Q: A proline lies among charged neighbours at the binding site of the target, a four helix bundle protein from unclassified Elusimicrobiota.

The target is: METIKELHIFRESENISDSIWKDVLNWDLFCRDTIGKELVNSIDSVNASIAESHSHRSRHGRMHYLYTARGLLFKTLVLVEKASRRELSLVPEVRSAVERLLPHINEYIAQAERAPD

The starting antibody Fv is: VH: EVQLQESGPSLVKPSQTLSLTCSVTGDSITNGIWSWIRKFPGNKLEYMGYISSNGRTYYHPSLKSRISITRDTSKNQHYLQLSSVTTEDTATYYCANNSGSYWGEGTLVTVSA VL: DIVLTQSPATLSVTPGDSVSLSCRASQSVGDRLHWYQQKSHESPRLLIKYASTLASGIPSRFSGSGSGTDFTLSINSVETEDFGMYFCQQQYELPYTFGGGTKLEIK

Predicted complex (target, then binder):
Amino acid sequence: METIKELHIFRESENISDSIWKDVLNWDLFCRDTIGKELVNSIDSVNASIAESHSHRSRHGRMHYLYTARGLLFKTLVLVEKASRRELSLVPEVRSAVERLLPHINEYIAQAERAPD
Amino acid sequence: EVQLQESGPSLVKPSQTLSLTCSVTGDSITNGIWSWIRKFPGNKLEYMGYISSNGRTYYHPSLKSRISITRDTSKNQHYLQLSSVTTEDTATYYCANNSGSYWGEGTLVTVSA
Amino acid sequence: DIVLTQSPATLSVTPGDSVSLSCRASQSVGDRLHWYQQKSHESPRLLIKYASTLASGIPSRFSGSGSGTDFTLSINSVETEDFGMYFCQQQYELPYTFGGGTKLEIK
């Protein structure tokens, strides 16, 4: 079993979270307290749910948290899109990174679904 | 009411460094992402790179060894430096915000011996 | 890099005609395709953002449609101030790229 810090989707989500944090800090208070808070919480929860899945030994437990992470990633995509259309400053690489994480999570989910319980 | 204005020399010799200033009024440069774009003779537009609200930069891969984008938040200015220029760098240079809703007037820079 | 191919290269029309300009991307850009107008001796002016959203201050005779790889800018009843260059730009992935432009000129 690889350690959590060796897991690529964990590292990807962590890097995205760090980038979003740095950008959101520059937003005005209203934006930070509304969409900024939701965006930070959402991506942090993706990262945390991946970590929780890694701690479970049963397929059922692992899959629960991986599906949760994917759902939160979709929420993150929506919030990143809203930020872009509202002209809130997120570096362009953030959206691309979130979009790339989706197929990587899907691939990991497919592997986990096939694994012995 | 955001306004951008490019300034700098209009003539640069080959092998020298092209240096331009973008002055921003009506908003703080810490509130956005600011880009440099150039338009070559023949109407070809090229996105050169950006500087973010927190000073992070992106550079077009073809320019990465020669380009630097910096800022001075106290003057509300950002700067483009392009080293080792050739005649192929002759273009009109624009600064703009990332969404493209505000553009400077553009400045023609000619690289000629 | 994502290549944007605009057609036609030149479009000659009489004021009052309705026209459509095409932009095709080498791969999907979703709806992250923007349109600019650039008249002689002026800076680019944002017309349409996100394929179909009219930018602030732009007349309603301009409209955009499309998603993925095929995009259209439409001008209903061209006016004399509309002549000039039109560029599409993708902001789906870095480096952002522009099309080669379509020149709209008086017939």

How should I read the comparisons?

A: Structures and binding effects are model predictions, so experiments might show something different. Each candidate is compared with the parent, the best design so far. Numbering is sequential along each chain. Antibody residues are marked heavy or light; the rest are the target's.

Q: Heavy Ile33 rests against Ser89 and Leu90, and heavy Ser101 grazes Glu87. Which should bind more tightly, the parent or a candidate with heavy Ile33Val and heavy Ser101Asp?

A: The parent, by a wide predicted margin. The candidate has no reliable pose. Aspartate may repel Glu87, and valine may pack less fully.

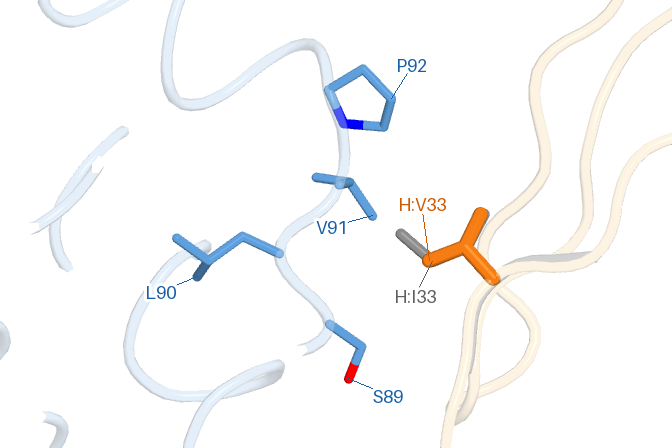
Heavy Ile33Val laid onto the parent's pose near Ser89 through Pro92, with the old side chain gray, the new orange and target residues blue. Only one of the repeated predictions is pictured each time, with dashes for its possible hydrogen bonds; a bond that most other predictions lack is treated as absent in the text.

Q: Heavy Gly32 skims Ser89, while light Arg32 forms a salt bridge with Glu81 and lies against the like-charged Arg95. Should heavy Gly32Asn with light Arg32Asp enhance or reduce affinity?

A: A large reduction is expected, with no dependable pose. Facing Glu81 with another acid is one plausible cause.

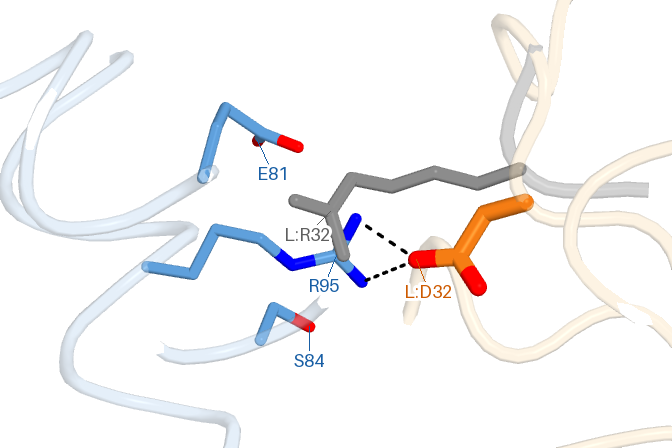
Light Arg32Asp with Glu81, Ser84 and Arg95.

Q: Light Tyr92 packs against Arg95, makes a backbone hydrogen bond to it, and also bonds to Glu99. Light Leu94 covers Pro92 and Glu93. How would you classify light Tyr92Gly with light Leu94Thr?

A: As strongly detrimental in the prediction. No convincing pose emerges, perhaps because both mutations remove packing surface.

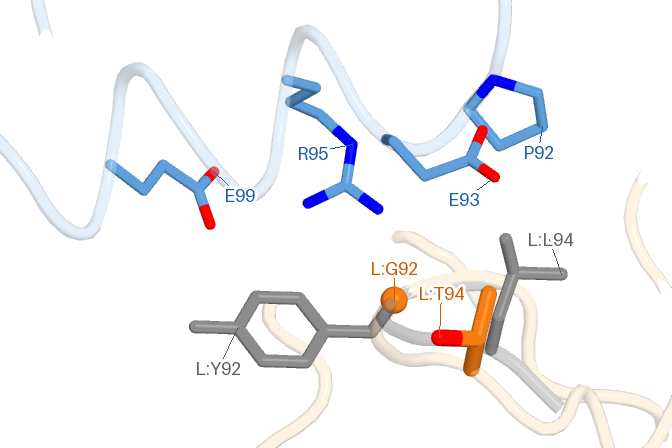
Light Tyr92Gly and light Leu94Thr laid onto the parent's pose, with Pro92, Glu93, Arg95 and Glu99.

Q: Light Asp31 pairs with Arg85 but sits near Glu81, and heavy Gly32 only skims Ser89. Could heavy Gly32Arg with light Asp31Glu cost some grip?

A: No, the predicted grip tightens, and this becomes the parent. Heavy Arg32 forms a salt bridge with Glu87. Light Glu31 keeps the Arg85 bridge without the close approach to Glu81. Either could explain the gain, which comes despite light Tyr92 losing its bond to Glu99.

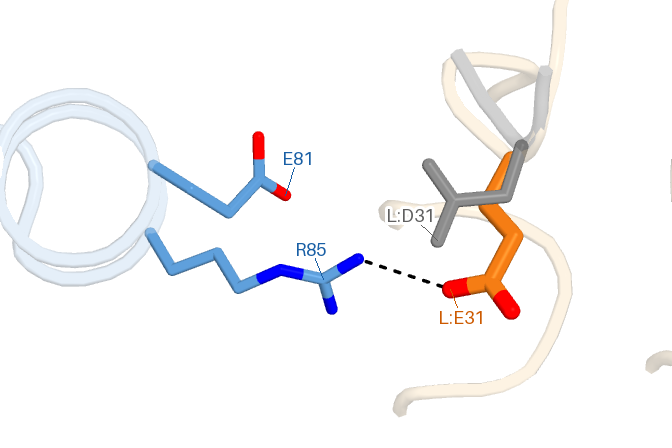
Light Asp31Glu with Glu81 and Arg85.

Q: Heavy Asn54 hydrogen-bonds to Asp23. Is heavy Asn54Trp predicted to make a better binder?

A: No, it is predicted to be far worse and cannot be placed reliably. The indole ring may be too bulky for this spot.

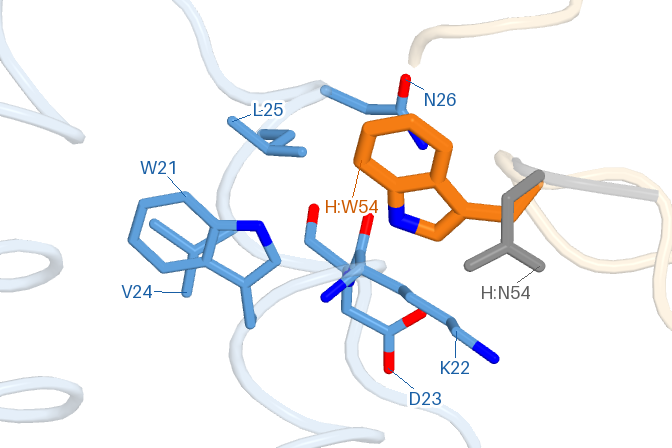
Heavy Asn54Trp laid onto the parent's pose, beside Trp21 through Asn26.

Q: Suppose I introduce heavy Asn54Ser at that Asp23 contact, plus light Tyr96Phe, where the tyrosine leans on Pro92. What happens to binding?

A: Predicted binding increases, and both mutations carry forward. Heavy Ser54 just brushes Lys22, Asp23 and Asn26, light Phe96 stays on Pro92, and heavy Ser53 loses a hydrogen bond to Asn26. The contacts don't explain the gain, though phenylalanine may suit the nonpolar proline.

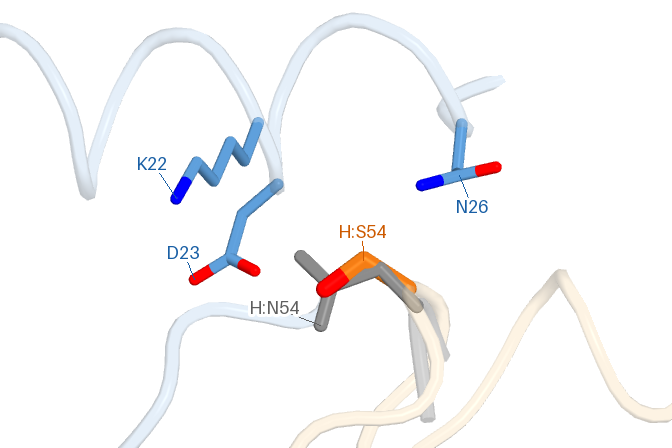
Heavy Asn54Ser with Lys22, Asp23 and Asn26.

Q: Heavy Asn98 hardly reaches Pro92. Light Tyr50 lies against Ser84 and Arg85 and hydrogen-bonds to the Ser84 backbone. Which binds more tightly, the parent or heavy Asn98Phe with light Tyr50Lys?

A: The parent is predicted to. Heavy Phe98 meets Pro92, light Lys50 pairs with Glu81, and heavy Asn31 engages Asp28. Losses may outweigh these gains: the tyrosine's contacts, some heavy-chain packing, and the bridge from light Glu31 to Arg85.

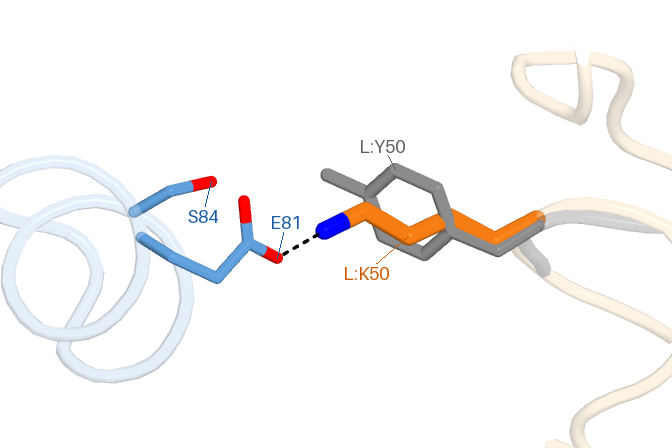
Light Tyr50Lys with Glu81 and Ser84, the parent laid onto the candidate's pose.

Q: The parent still has that Arg85 bridge. Is light Glu31Ala expected to enhance or reduce affinity?

A: It is expected to reduce it sharply, leaving no trustworthy pose. Alanine cannot pair with Arg85, so this lone mutation suggests the bridge matters.

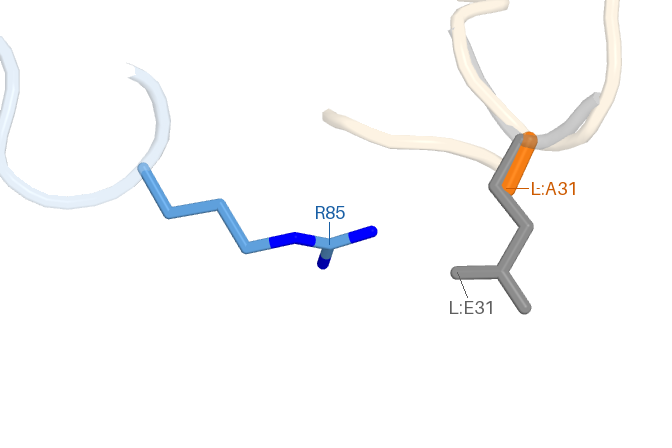
Light Glu31Ala laid onto the parent's pose, with Arg85.

Q: Heavy Ser99 touches and hydrogen-bonds to Glu87, and light Tyr50 holds Ser84 and Arg85. Is heavy Ser99Phe with light Tyr50Asp enhancing, neutral or detrimental?

A: Severely detrimental, as modelled. Heavy Phe99 only grazes Ser84 and Arg95, while light Asp50 pairs with Arg95. The Arg85 bridge disappears and heavy Arg56 approaches the like-charged Lys22, suggesting a shift into a poorer fit.

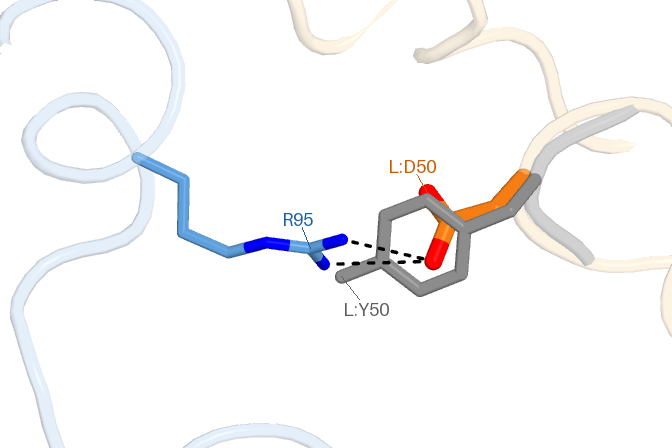
Light Tyr50Asp with Arg95, the parent laid onto the candidate's pose.

Q: Light Tyr50Leu replaces the same ring on Ser84 and Arg85, and light Phe96Trp enlarges the one on Pro92. Could they together loosen the grip?

A: Yes, the predicted grip loosens greatly. Light Trp96 still meets Pro92, but light Leu50 finds no lasting contact and light Tyr92 stops packing against Arg95. All three replacements of light Tyr50 fare poorly, which suggests it matters, though each comes with a second mutation.

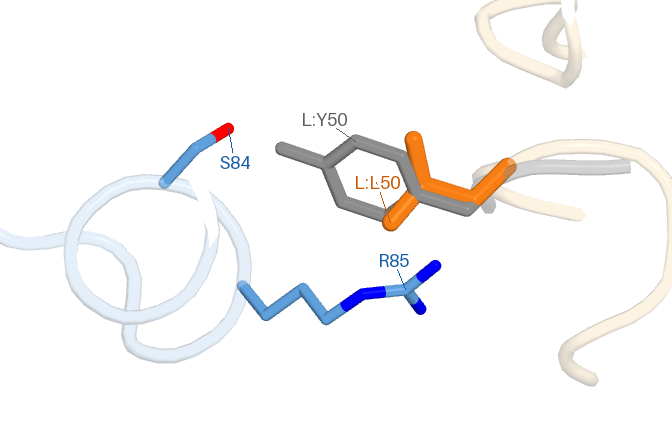
Light Tyr50Leu with Ser84 and Arg85.

Q: Heavy Thr30 brushes Asn26. Heavy Arg56 hydrogen-bonds to Ser19, bridges to Asp23 and rests on Val91. Is heavy Thr30Leu with heavy Arg56His predicted to bind better?

A: No, the prediction is far worse. Heavy Leu30 remains marginal, heavy His56 bonds to Glu93 instead, and some packing on Pro92 and Glu93 is lost. Histidine probably lacks the reach and charge to replace arginine.

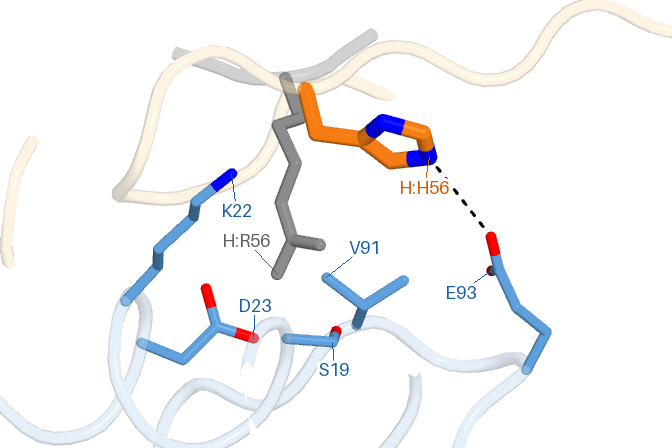
Heavy Arg56His with Ser19, Lys22, Asp23, Val91 and Glu93.

Q: In this parent, heavy Ile33 lightly touches Ser89 through Pro92. What happens if I introduce heavy Ile33Val alone?

A: Predicted binding decreases. Valine does pack against Ser89, so the contacts offer no clear explanation.

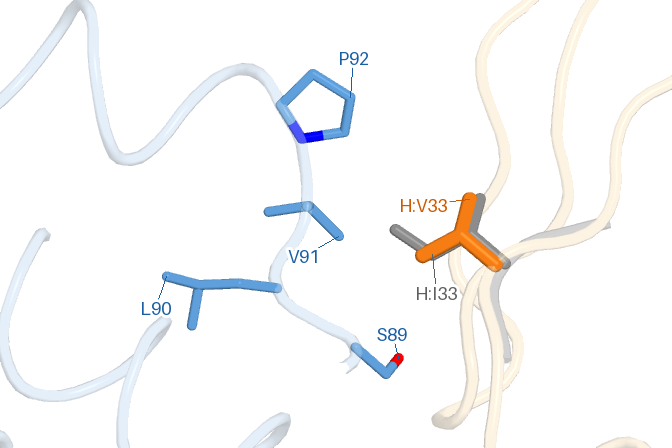
Heavy Ile33Val with Ser89, Leu90, Val91 and Pro92.

Q: Heavy Asn31 makes glancing contact with Asn26 and Ser89. Which binds more tightly, heavy Asn31Arg or the parent?

A: The candidate is predicted to, and it becomes the parent. Heavy Arg31 lies against Asp28. Its length and positive charge may suit that acidic loop residue, although no salt bridge appears.

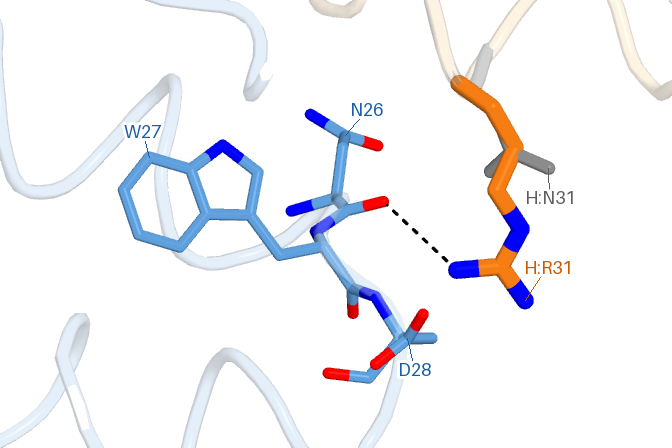
Heavy Asn31Arg with Asn26, Trp27 and Asp28.

Q: Heavy Tyr58 skims Glu93, while light Tyr92 holds Arg95 and, in this parent, bonds to Glu99. Should heavy Tyr58Asn with light Tyr92Glu enhance or reduce affinity?

A: A reduction is expected. Heavy Asn58 hydrogen-bonds to Glu93. At Arg95, light Glu92 keeps the backbone bond and adds a salt bridge, and light Gln91 gains a backbone bond. Lost ring packing and repulsion between light Glu92 and the target's Glu99 may cost more than these bonds return.

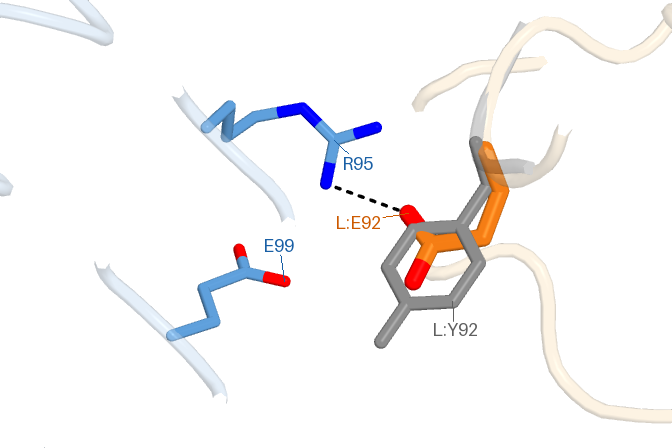
Light Tyr92Glu with Arg95 and Glu99.

Q: Heavy Ser101 now hydrogen-bonds to Glu87. How would you classify heavy Ser101Lys?

A: As about neutral in the prediction, so the parent stays. Lysine makes no persistent contact, suggesting that this hydrogen bond is dispensable.

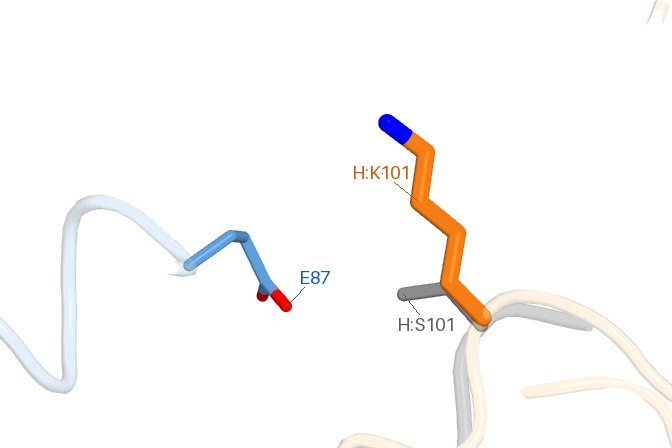
Heavy Ser101Lys with Glu87.

Q: Which design comes out best overall?

A: The one carrying heavy Asn31Arg, Gly32Arg and Asn54Ser with light Asp31Glu and Tyr96Phe. It is predicted to bind far better than the start, with a confidently modelled interface.

Its sequence is: VH: EVQLQESGPSLVKPSQTLSLTCSVTGDSITRRIWSWIRKFPGNKLEYMGYISSSGRTYYHPSLKSRISITRDTSKNQHYLQLSSVTTEDTATYYCANNSGSYWGEGTLVTVSA VL: DIVLTQSPATLSVTPGDSVSLSCRASQSVGERLHWYQQKSHESPRLLIKYASTLASGIPSRFSGSGSGTDFTLSINSVETEDFGMYFCQQQYELPFTFGGGTKLEIK

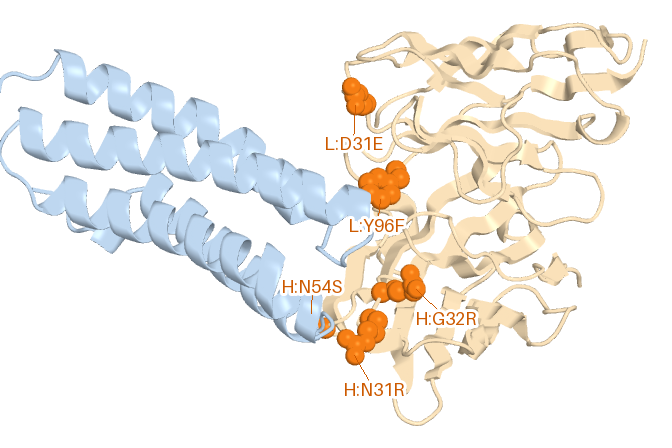
The final complex, with the target pale blue, the antibody pale orange and side chains that differ from the start as orange spheres.

Q: What does this target want from a binder?

A: The predictions favor matched charges: light Glu31 for Arg85, light Arg32 for Glu81, heavy Arg56 for Asp23, and light Lys49 for Glu87, which also takes a hydrogen bond from the small heavy Ser99. Arginine is favored at heavy 31, beside Asp28.

They also favor aromatic and nonpolar packing. Heavy Ile33, heavy Tyr50, light Leu94 and light Phe96 cover Ser89 through Glu93, light Tyr50 lies on Ser84 and Arg85, and light Tyr92 lies on Arg95.

Single mutations argue against tryptophan at heavy 54, shortening heavy Ile33 or removing the acid at light 31. Paired mutations argue, less directly, against replacing light Tyr50, light Tyr92 or heavy Arg56, and against new acids close to the target's glutamates.